Designing a minibinder against an anti-sigma factor antagonist

Our target is an anti-sigma factor antagonist from Actinokineospora.

Here is the target's sequence: MPGAGIDVSSEETSSHLIARFAGELDLATAPVARAALDDAVRAVGGRHLVVDLTGLTFLGSPGLGLLVNAWGRCAGGGAPFTVVAPPGGAPHRVLEVTGLIGSITVVEGVWEVVGSEAIDPPGQ

And here is our starting minibinder: PIERFRELFRRFQKRAPKRDSPEIVEFLFDLLEDILDAFSENPKSSDGVERFVERLLERIFKLLA

Structure prediction before any mutation:
């Protein structure tokens, strides 16, 4: 079932590929997320893959399994792998509870990885 | 290979998932199954992933002990 409950997008810089997910990543939406992650891993070409979960309000085990798979594929290809998950958000809590946060690089915002080059922080 | 953990998963699943298991244990079992299934379709893994799966199994075992 296409698209319902999750929005996916990507953008690139010379050094990074950023895959963004918003909404809910669960059993019903996992096929959409899997396709987007597969595309991102194939396209990253040794650059830094950044999976931005800032917009997710729910992250279930199907989505986590996809993240772990993408992580393993990036490691095999020499591409650094980072997840963006702000503290207090649903994805961050799940990364803590599962212990995945101790295994992968997790940052609070995209700017921690790309700086100001490609993504401006929110204006004040 | 990460597939070596599938037999251990089946044995734990057979013994462990009871009606009164804590929600975290059920979630961790679901996660392990989903990881194993994802790698069945895309079998490339890494030492980092395998170490994570080992720790996940150890944690599940400790929570059930």
């Amino acid at each position: 079932m296409p698209g319902a409950g999750i929005d996916v997008s990507s953008e690139e810089t010379s050094s990074h590929l950023i895959a963004r997910f918003a909404g809910e990543l669960d059993l019903a939406t996992a096929p959409v997320a899997r396709a987007a992650l597969d595309d991102a891993v194939r396209a990253v070409g040794g650059r830094h893959l950044v999976v931005d979960l800032t917009g997710l309000t729910f992250l279930g085990s199907p989505g986590l399994g996809l993240l772990v798979n993408a992580w393993g594929r990036c490691a095999g290809g020499g591409a650094p792998f980072t997840v963006v998950a702000p503290p207090g958000g649903a994805p961050h809590r799940v990364l803590e509870v599962t212990g995945l946060i101790g295994s992968i690089t997790v940052v609070e915002g995209v700017w921690e990885v790309v700086g100001s080059e490609a993504i401006d922080p929110p204006g004040q | 290979p990460i597939e070596r953990f599938r037999e251990l998963f089946r044995r734990f699943q057979k013994r462990a998932p009871k009606r009164d298991s804590p929600e975290i244990v059920e979630f961790l079992f679901d996660l392990l199954e989903d990881i194993l299934d994802a790698f069945s379709e895309n079998p490339k893994s890494s030492d980092g992933v395998e170490r994570f799966v080992e720790r996940l199994l150890e944690r599940i075992f400790k929570l059930l002990a």

Every structure and binding outcome that follows is computed by a model, and none has been measured in an experiment.

Round 1. We begin with L28R in the binder's second helix, where Leu28 rests against the target's Thr98. The variant is predicted to bind worse, so the starting design remains our baseline. Arg28 makes a hydrogen bond to the target's backbone at Val97, while the binder's Arg59 loses its own bond there. We have probably given up a useful nonpolar contact just to exchange one hydrogen bond for another.

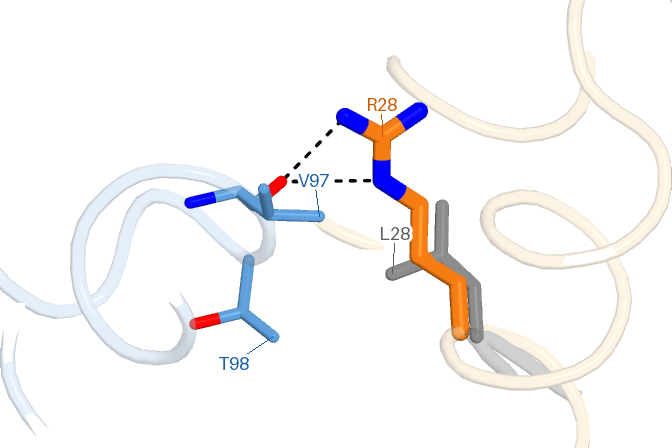
L28R beside target Val97 and Thr98, with the old side chain in gray, the new one in orange and target residues in blue. Dashes in these pictures mark polar contacts in a single prediction; some don't hold up in repeat predictions, and the text doesn't count them.

Round 2. Now take I35V, F52Y, L56F and R59K together. The binder's Ile35 touches target Val68, Phe52 lies against target Trp71 and Leu100, Leu56 grazes target Thr98, and Arg59 bonds to the target's Val97 backbone. This set is expected to reduce affinity sharply, and we drop it. With no reliable bound structure, we have no contacts to tell us which mutation is responsible.

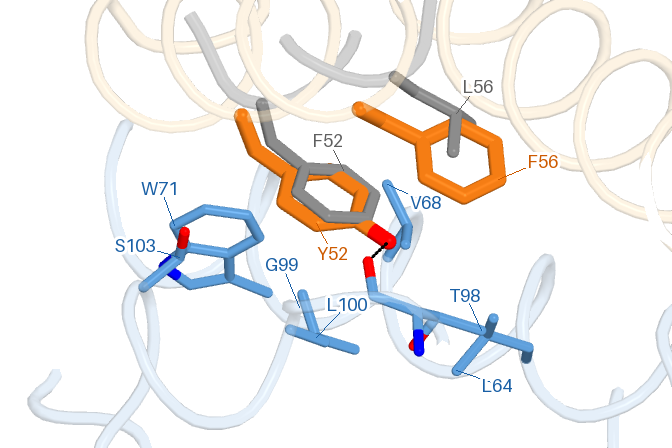
F52Y and L56F near target Leu64, Val68, Trp71, Thr98 and Leu100.

Round 3. Next come F27Y, I35Y, E41R and S45A. The binder's Phe27 nestles among target Gly60, Ser61, Leu64, Val94 and Thr98. Ile35 meets target Val68, Glu41 forms a salt bridge with target Arg34, and Ser45 skims target Gly72. The variant is predicted to bind far worse and is set aside. Its placement is uncertain, but hydroxyl groups in nonpolar sites and a positive charge facing an arginine are both plausible liabilities.

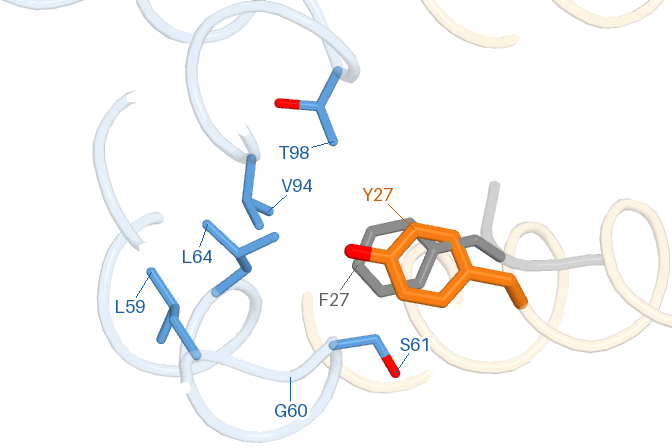
F27Y laid onto the baseline's pose, among target Gly60, Ser61, Leu64, Val94 and Thr98.

Round 4. I35S and F39E alter neighboring turns of the second helix. Both original residues contact target Val68, and Phe39 also reaches target Asn69. A large drop in affinity is expected, so the baseline stands. The model cannot settle on a bound arrangement. A likely explanation is that a valine is best covered by hydrophobic side chains, and a small polar serine and a charged glutamate make poor substitutes.

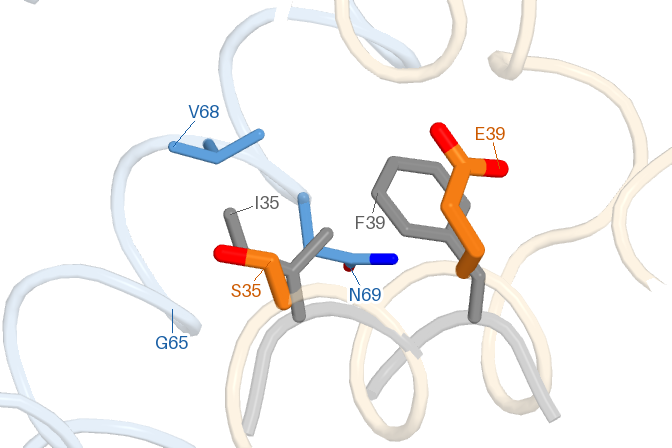
F39E and I35S superimposed on the baseline's pose, with target Gly65, Val68 and Asn69.

Round 5. Consider A38Y with N42M. The binder's Ala38 touches target Asn69, while Asn42, in the following loop, shares a backbone hydrogen bond with that residue and leans on target Arg73. The pair is predicted to bind worse, and we keep neither. Tyr38 spreads over target Gly65, Leu66 and Asn69, with a backbone hydrogen bond to the last, and Met42 meets target Val68 and Asn69. Perhaps these gains come with an awkward fit, since the binder's Asp34 stops packing against target Ser61.

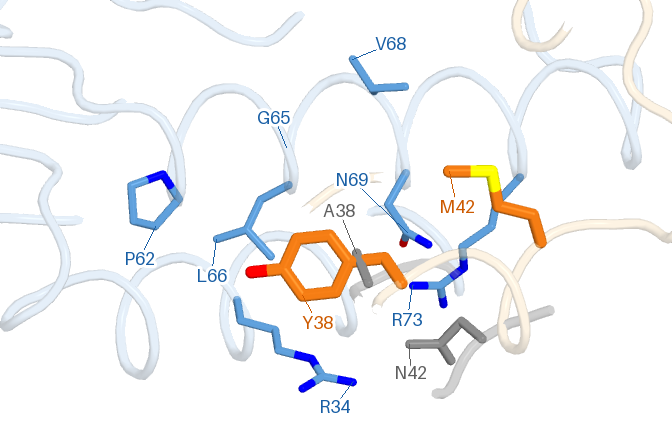
A38Y and N42M alongside target Gly65, Leu66, Val68, Asn69 and Arg73.

Round 6. Here we have D34H and N42T. The binder's Asp34 hydrogen-bonds to target Ser61 and sits against it and Pro62, while Asn42 engages target Asn69 and Arg73. Predicted binding is about the same, so we stay with the baseline. His34 keeps the packing without the hydrogen bond, Thr42 bonds to target Asn69, and the salt bridge from the binder's Glu41 disappears. The replacements seem to do roughly equivalent jobs.

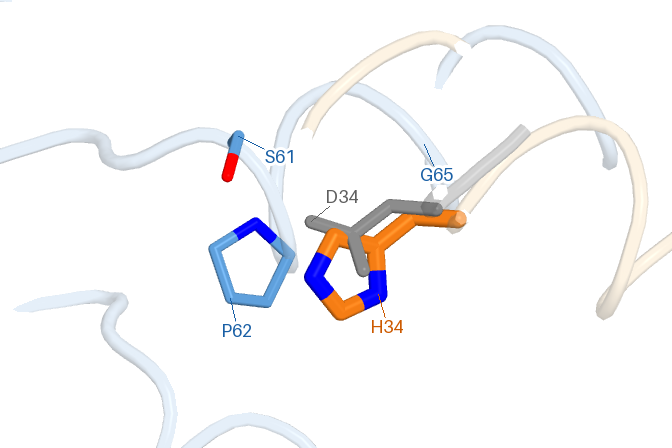
D34H next to target Ser61, Pro62 and Gly65.

Round 7. L8A takes us to the binder's first helix, where Leu8 has no consistent contact with the target. Affinity is expected to be essentially unchanged, and the mutation is not retained. Ala8 likewise stays out of the interface. Binder Glu41 again loses its salt bridge to target Arg34, which suggests that this pairing contributes little.

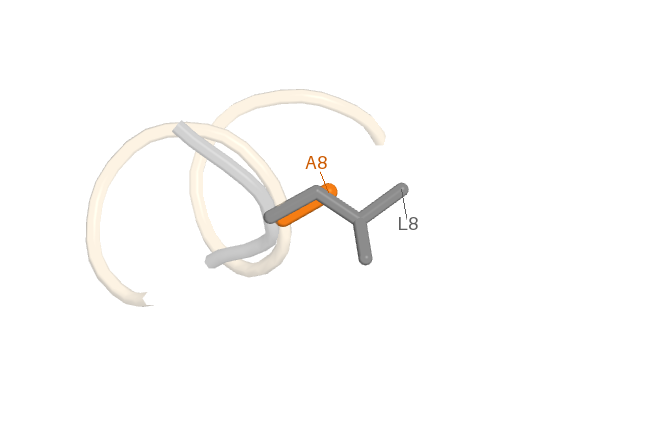
L8A, with no target residue near enough to show.

Round 8. Let's combine D34H, A38L, G48P and R59K. The binder's Asp34 contacts target Ser61 and Pro62, Ala38 touches target Asn69, Gly48 only brushes target Trp71, and Arg59 bonds to the target's Val97 backbone. This design is predicted to bind better, and all four mutations enter the baseline. Leu38 covers target Gly65, Leu66 and Asn69, Pro48 rests on Trp71, and His34 stays against Ser61 and Pro62. Lys59 gives up the backbone bond, and the binder's Asn42 lets go of the target. Since histidine appeared in a neutral variant earlier, the added nonpolar packing is an attractive explanation, though no mutation is isolated.

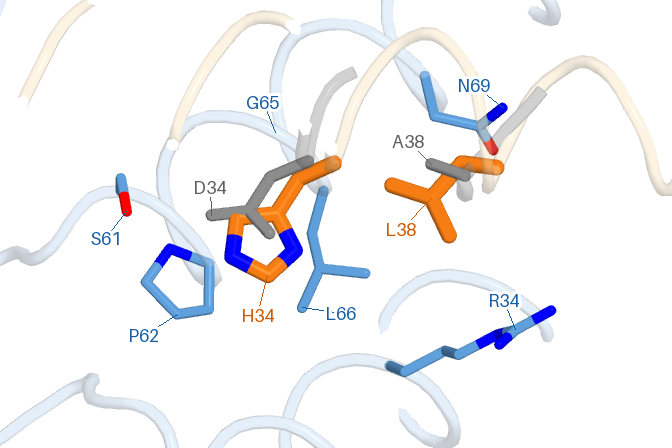
D34H and A38L facing target Ser61, Pro62, Gly65, Leu66 and Asn69.

Round 9. D30N removes the charge from the binder's Asp30, which only just reaches target Ser61. We see no real change in predicted affinity, and aspartate stays. Asn30 makes the same glancing contact, so the negative charge itself appears to matter little here.

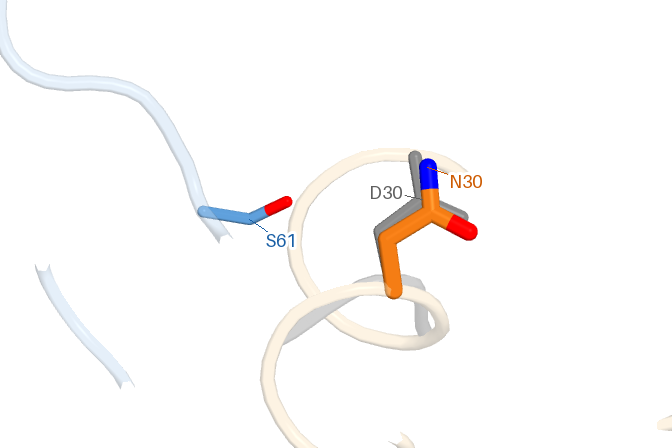
D30N beside target Ser61.

Round 10. Now we try P17A, H34N, F39I and R55K. The binder's Pro17 lies in a loop outside the interface, His34 touches target Ser61 and Pro62, Phe39 covers target Val68 and Asn69, and Arg55 hydrogen-bonds to target Ser103. The variant is predicted to bind about as well as the baseline, which we keep. Asn34 and Lys55 make only faint contacts, and Ile39 no lasting ones. However, the binder's Ser46 now sits against target Gly72 and bonds to its backbone, possibly offsetting those losses.

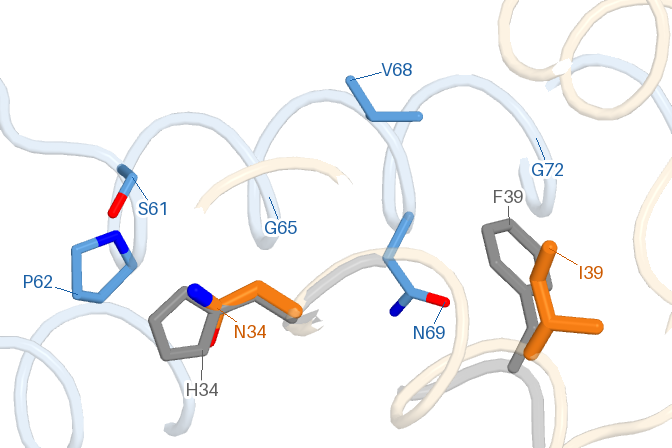
H34N and F39I with target Ser61, Pro62, Val68, Asn69 and Gly72.

Round 11. I24V and F27V both fall early in the second helix. Ile24 contacts target Val97, and Phe27 occupies the site around target Leu64, Val94 and Thr98. Together they are expected to reduce affinity greatly, and we discard them. Val24 preserves its contact, but Val27 loses the ring's packing and has only a backbone hydrogen bond to target Ser61. That points to position 27, where valine is probably too small.

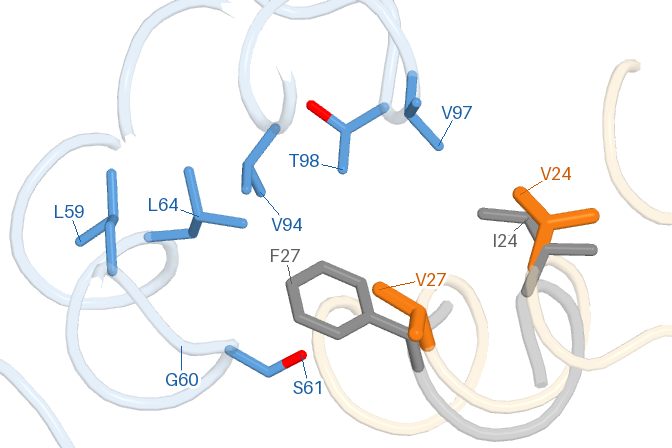
F27V and I24V near target Ser61, Leu64, Val94, Val97 and Thr98.

Round 12. Our next set is F27L, L38K, P48G and V49I. The binder's Phe27 fills the site we just saw, Leu38 covers target Gly65, Leu66 and Asn69, Pro48 meets target Trp71, and Val49 touches target Val68 and Trp71. Predicted binding is much worse, leaving the baseline in place. Leu27 holds only target Ser61 and Thr98, Lys38 and Gly48 hardly make contact, and the binder's Phe39 and Glu41 lose their partners. Ile49 and the binder's Phe52 gain some contact, apparently too little to make up for such widespread losses.

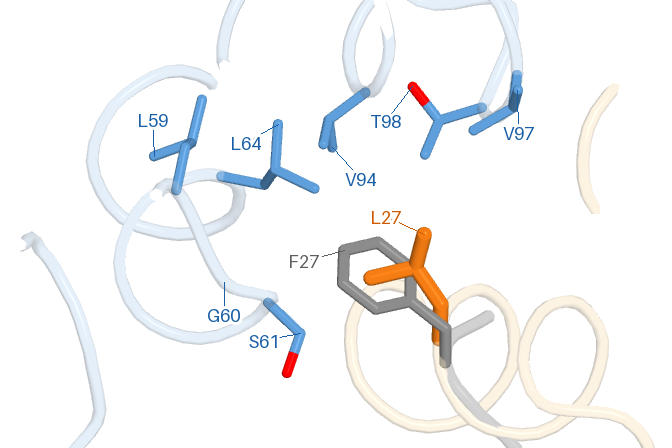
F27L among target Gly60, Ser61, Leu64, Val94 and Thr98.

Round 13. What about F27H alone? It replaces the phenyl ring that spans target Gly60, Ser61, Leu64, Val94 and Thr98. This mutation is expected to reduce affinity, so phenylalanine stays. His27 makes a backbone hydrogen bond to target Ser61, and the binder's Lys59 gains a bond to the target's Val97 backbone, but the ring's packing is gone. A smaller, more polar ring seems a poor match for this largely hydrophobic site.

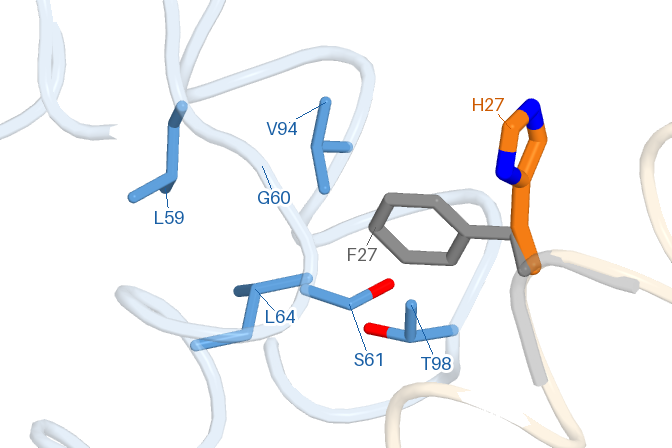
F27H surrounded by target Gly60, Ser61, Leu64, Val94 and Thr98.

Round 14. With L28Y we return to the binder leucine that rests on target Thr98. The variant is predicted to bind much as before, and we retain leucine. Tyr28 hydrogen-bonds to the target's Val97 backbone, as arginine did, but also stays against Thr98. That preserved packing, or the absence of a charge, may explain why tyrosine is tolerated better.

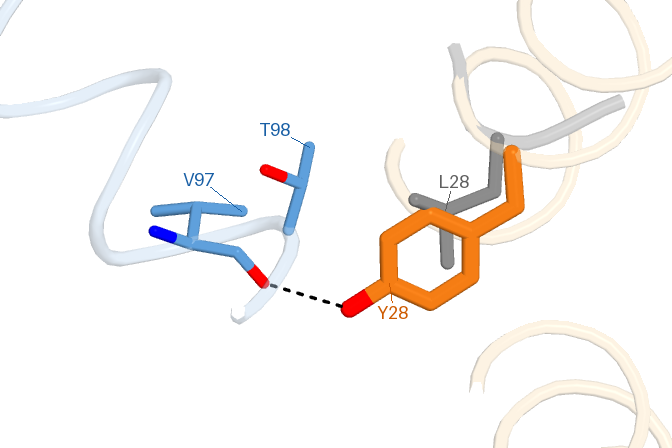
L28Y next to target Val97 and Thr98.

Round 15. We move to D30S and K44V. The binder's Asp30 grazes target Ser61, and Lys44, in the loop before the third helix, has no regular partner on the target. The pair is expected to enhance affinity, and both join the baseline. Ser30 hydrogen-bonds to target Ser61, while Val44 lightly touches target Gly72 and Arg73. Serine may offer a bonding geometry that aspartate and asparagine lack, although we cannot separate its effect from the valine's.

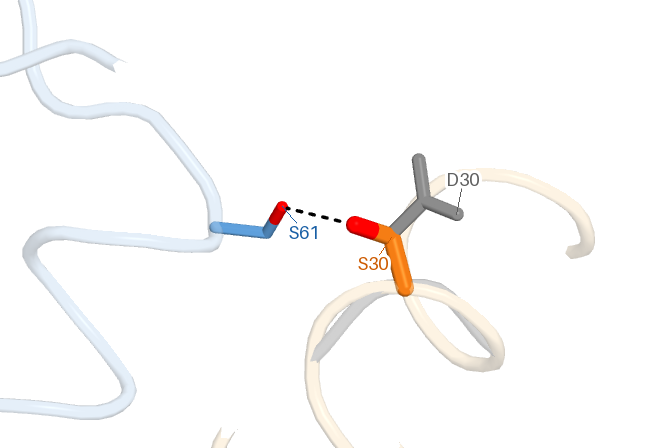
D30S alongside target Ser61.

Round 16. Take F39N and R55S. The binder's Phe39 now lies across target Val68, Asn69 and Gly72, and Arg55 bonds to target Ser103. The result is predicted to bind worse, and neither mutation is carried forward. Asn39 scarcely reaches target Asn69, and Ser55 has no stable contact. Either loss could matter. Round 10 also weakened both contacts without a net penalty, perhaps because of its compensating bond or its more conservative replacements.

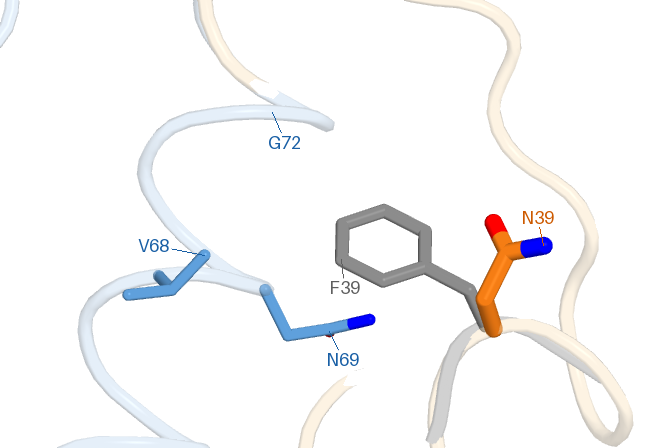
F39N facing target Val68, Asn69 and Gly72.

Round 17. F12L changes the binder's first helix, where Phe12 makes no sustained contact with the target. This variant is predicted to bind better and becomes the baseline. Leu12 also remains outside the interface, and the only contact change is that the binder's Leu28 leaves target Thr98. The contacts do not explain the gain, though an adjustment among the binder's own helices is conceivable.

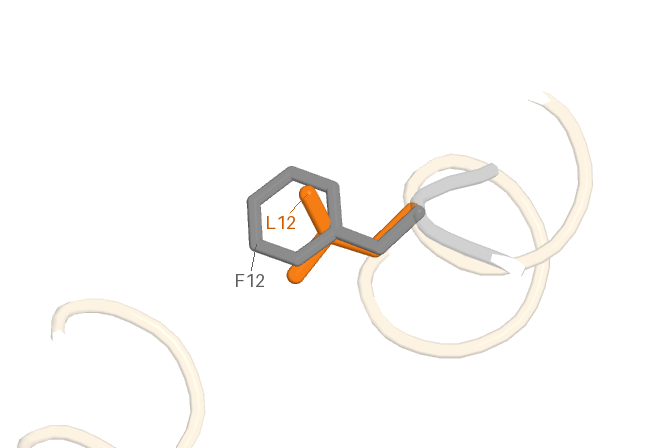
F12L, with no target residue close enough to be drawn.

Round 18. Now consider L38F and N42Q. The binder's Leu38 covers target Gly65, Leu66 and Asn69, while Asn42 has no persistent target contact. These mutations are expected to reduce affinity, so we keep the baseline. Phe38 retains leucine's partners and adds target Arg34, and Gln42 brushes target Asp38, Asn69 and Arg73. Elsewhere, binder Leu28 regains target Thr98, but binder Phe52 loses target Val68. As in round 5, a bulky ring at position 38 may shift the fit, though position 42 changes both times too.

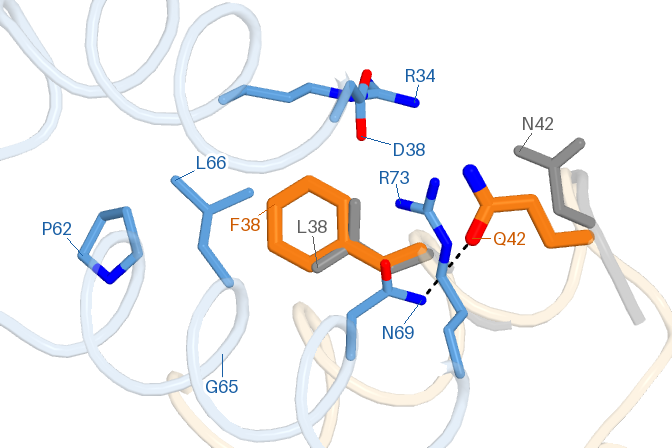
L38F and N42Q near target Arg34, Asp38, Gly65, Leu66, Asn69 and Arg73.

The best design overall is therefore the one from round 17. It carries F12L, D30S, D34H, A38L, K44V, G48P and R59K, has a confidently modelled interface, and is predicted to bind far better than our starting point.

Here is its sequence: PIERFRELFRRLQKRAPKRDSPEIVEFLFSLLEHILDLFSENPVSSDPVERFVERLLEKIFKLLA

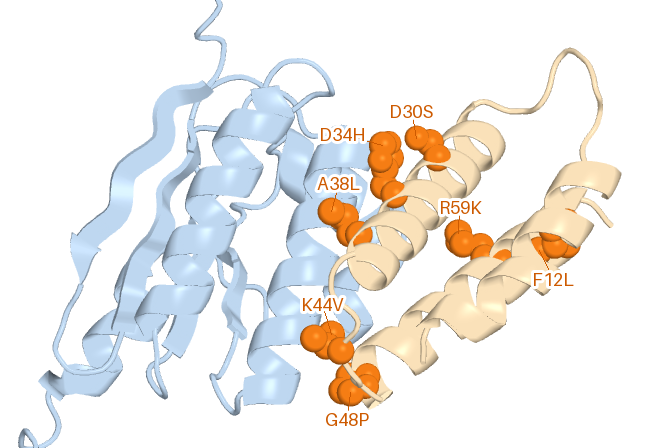
The whole final complex, with the target in pale blue, the binder in pale orange and side chains that differ from the start as orange spheres.

So what does this target want? The predictions favor a broad hydrophobic face built from the binder's second and third helices. The clearest preference is for Phe27, set against target Gly60, Ser61, Leu64, Val94 and Thr98 and flanked by the binder's Ile24 and Leu31. Further along, the favored design uses nonpolar Ile35 and Phe39 to cover target Val68, and a medium-sized aliphatic Leu38 over target Gly65, Leu66 and Asn69. From the third helix, Pro48, Val49 and Phe52 bring nonpolar surface to target Trp71.

Around that face, the predictions favor a design with Ser30 bonded to target Ser61 and Arg55 to target Ser103. They also favor Leu12, away from the interface. There is latitude at binder position 34, leucine or tyrosine serves at 28, and the salt bridge from binder Glu41 looks dispensable.

On the binder, the predictions argue against smaller or more polar residues at 27 and against arginine at 28. More tentatively, because those mutations come in groups, they discourage polar or charged residues at 35 and 39, and lysine or large aromatic rings at 38. Above all, they favor keeping the central hydrophobic packing over trading it for a hydrogen bond.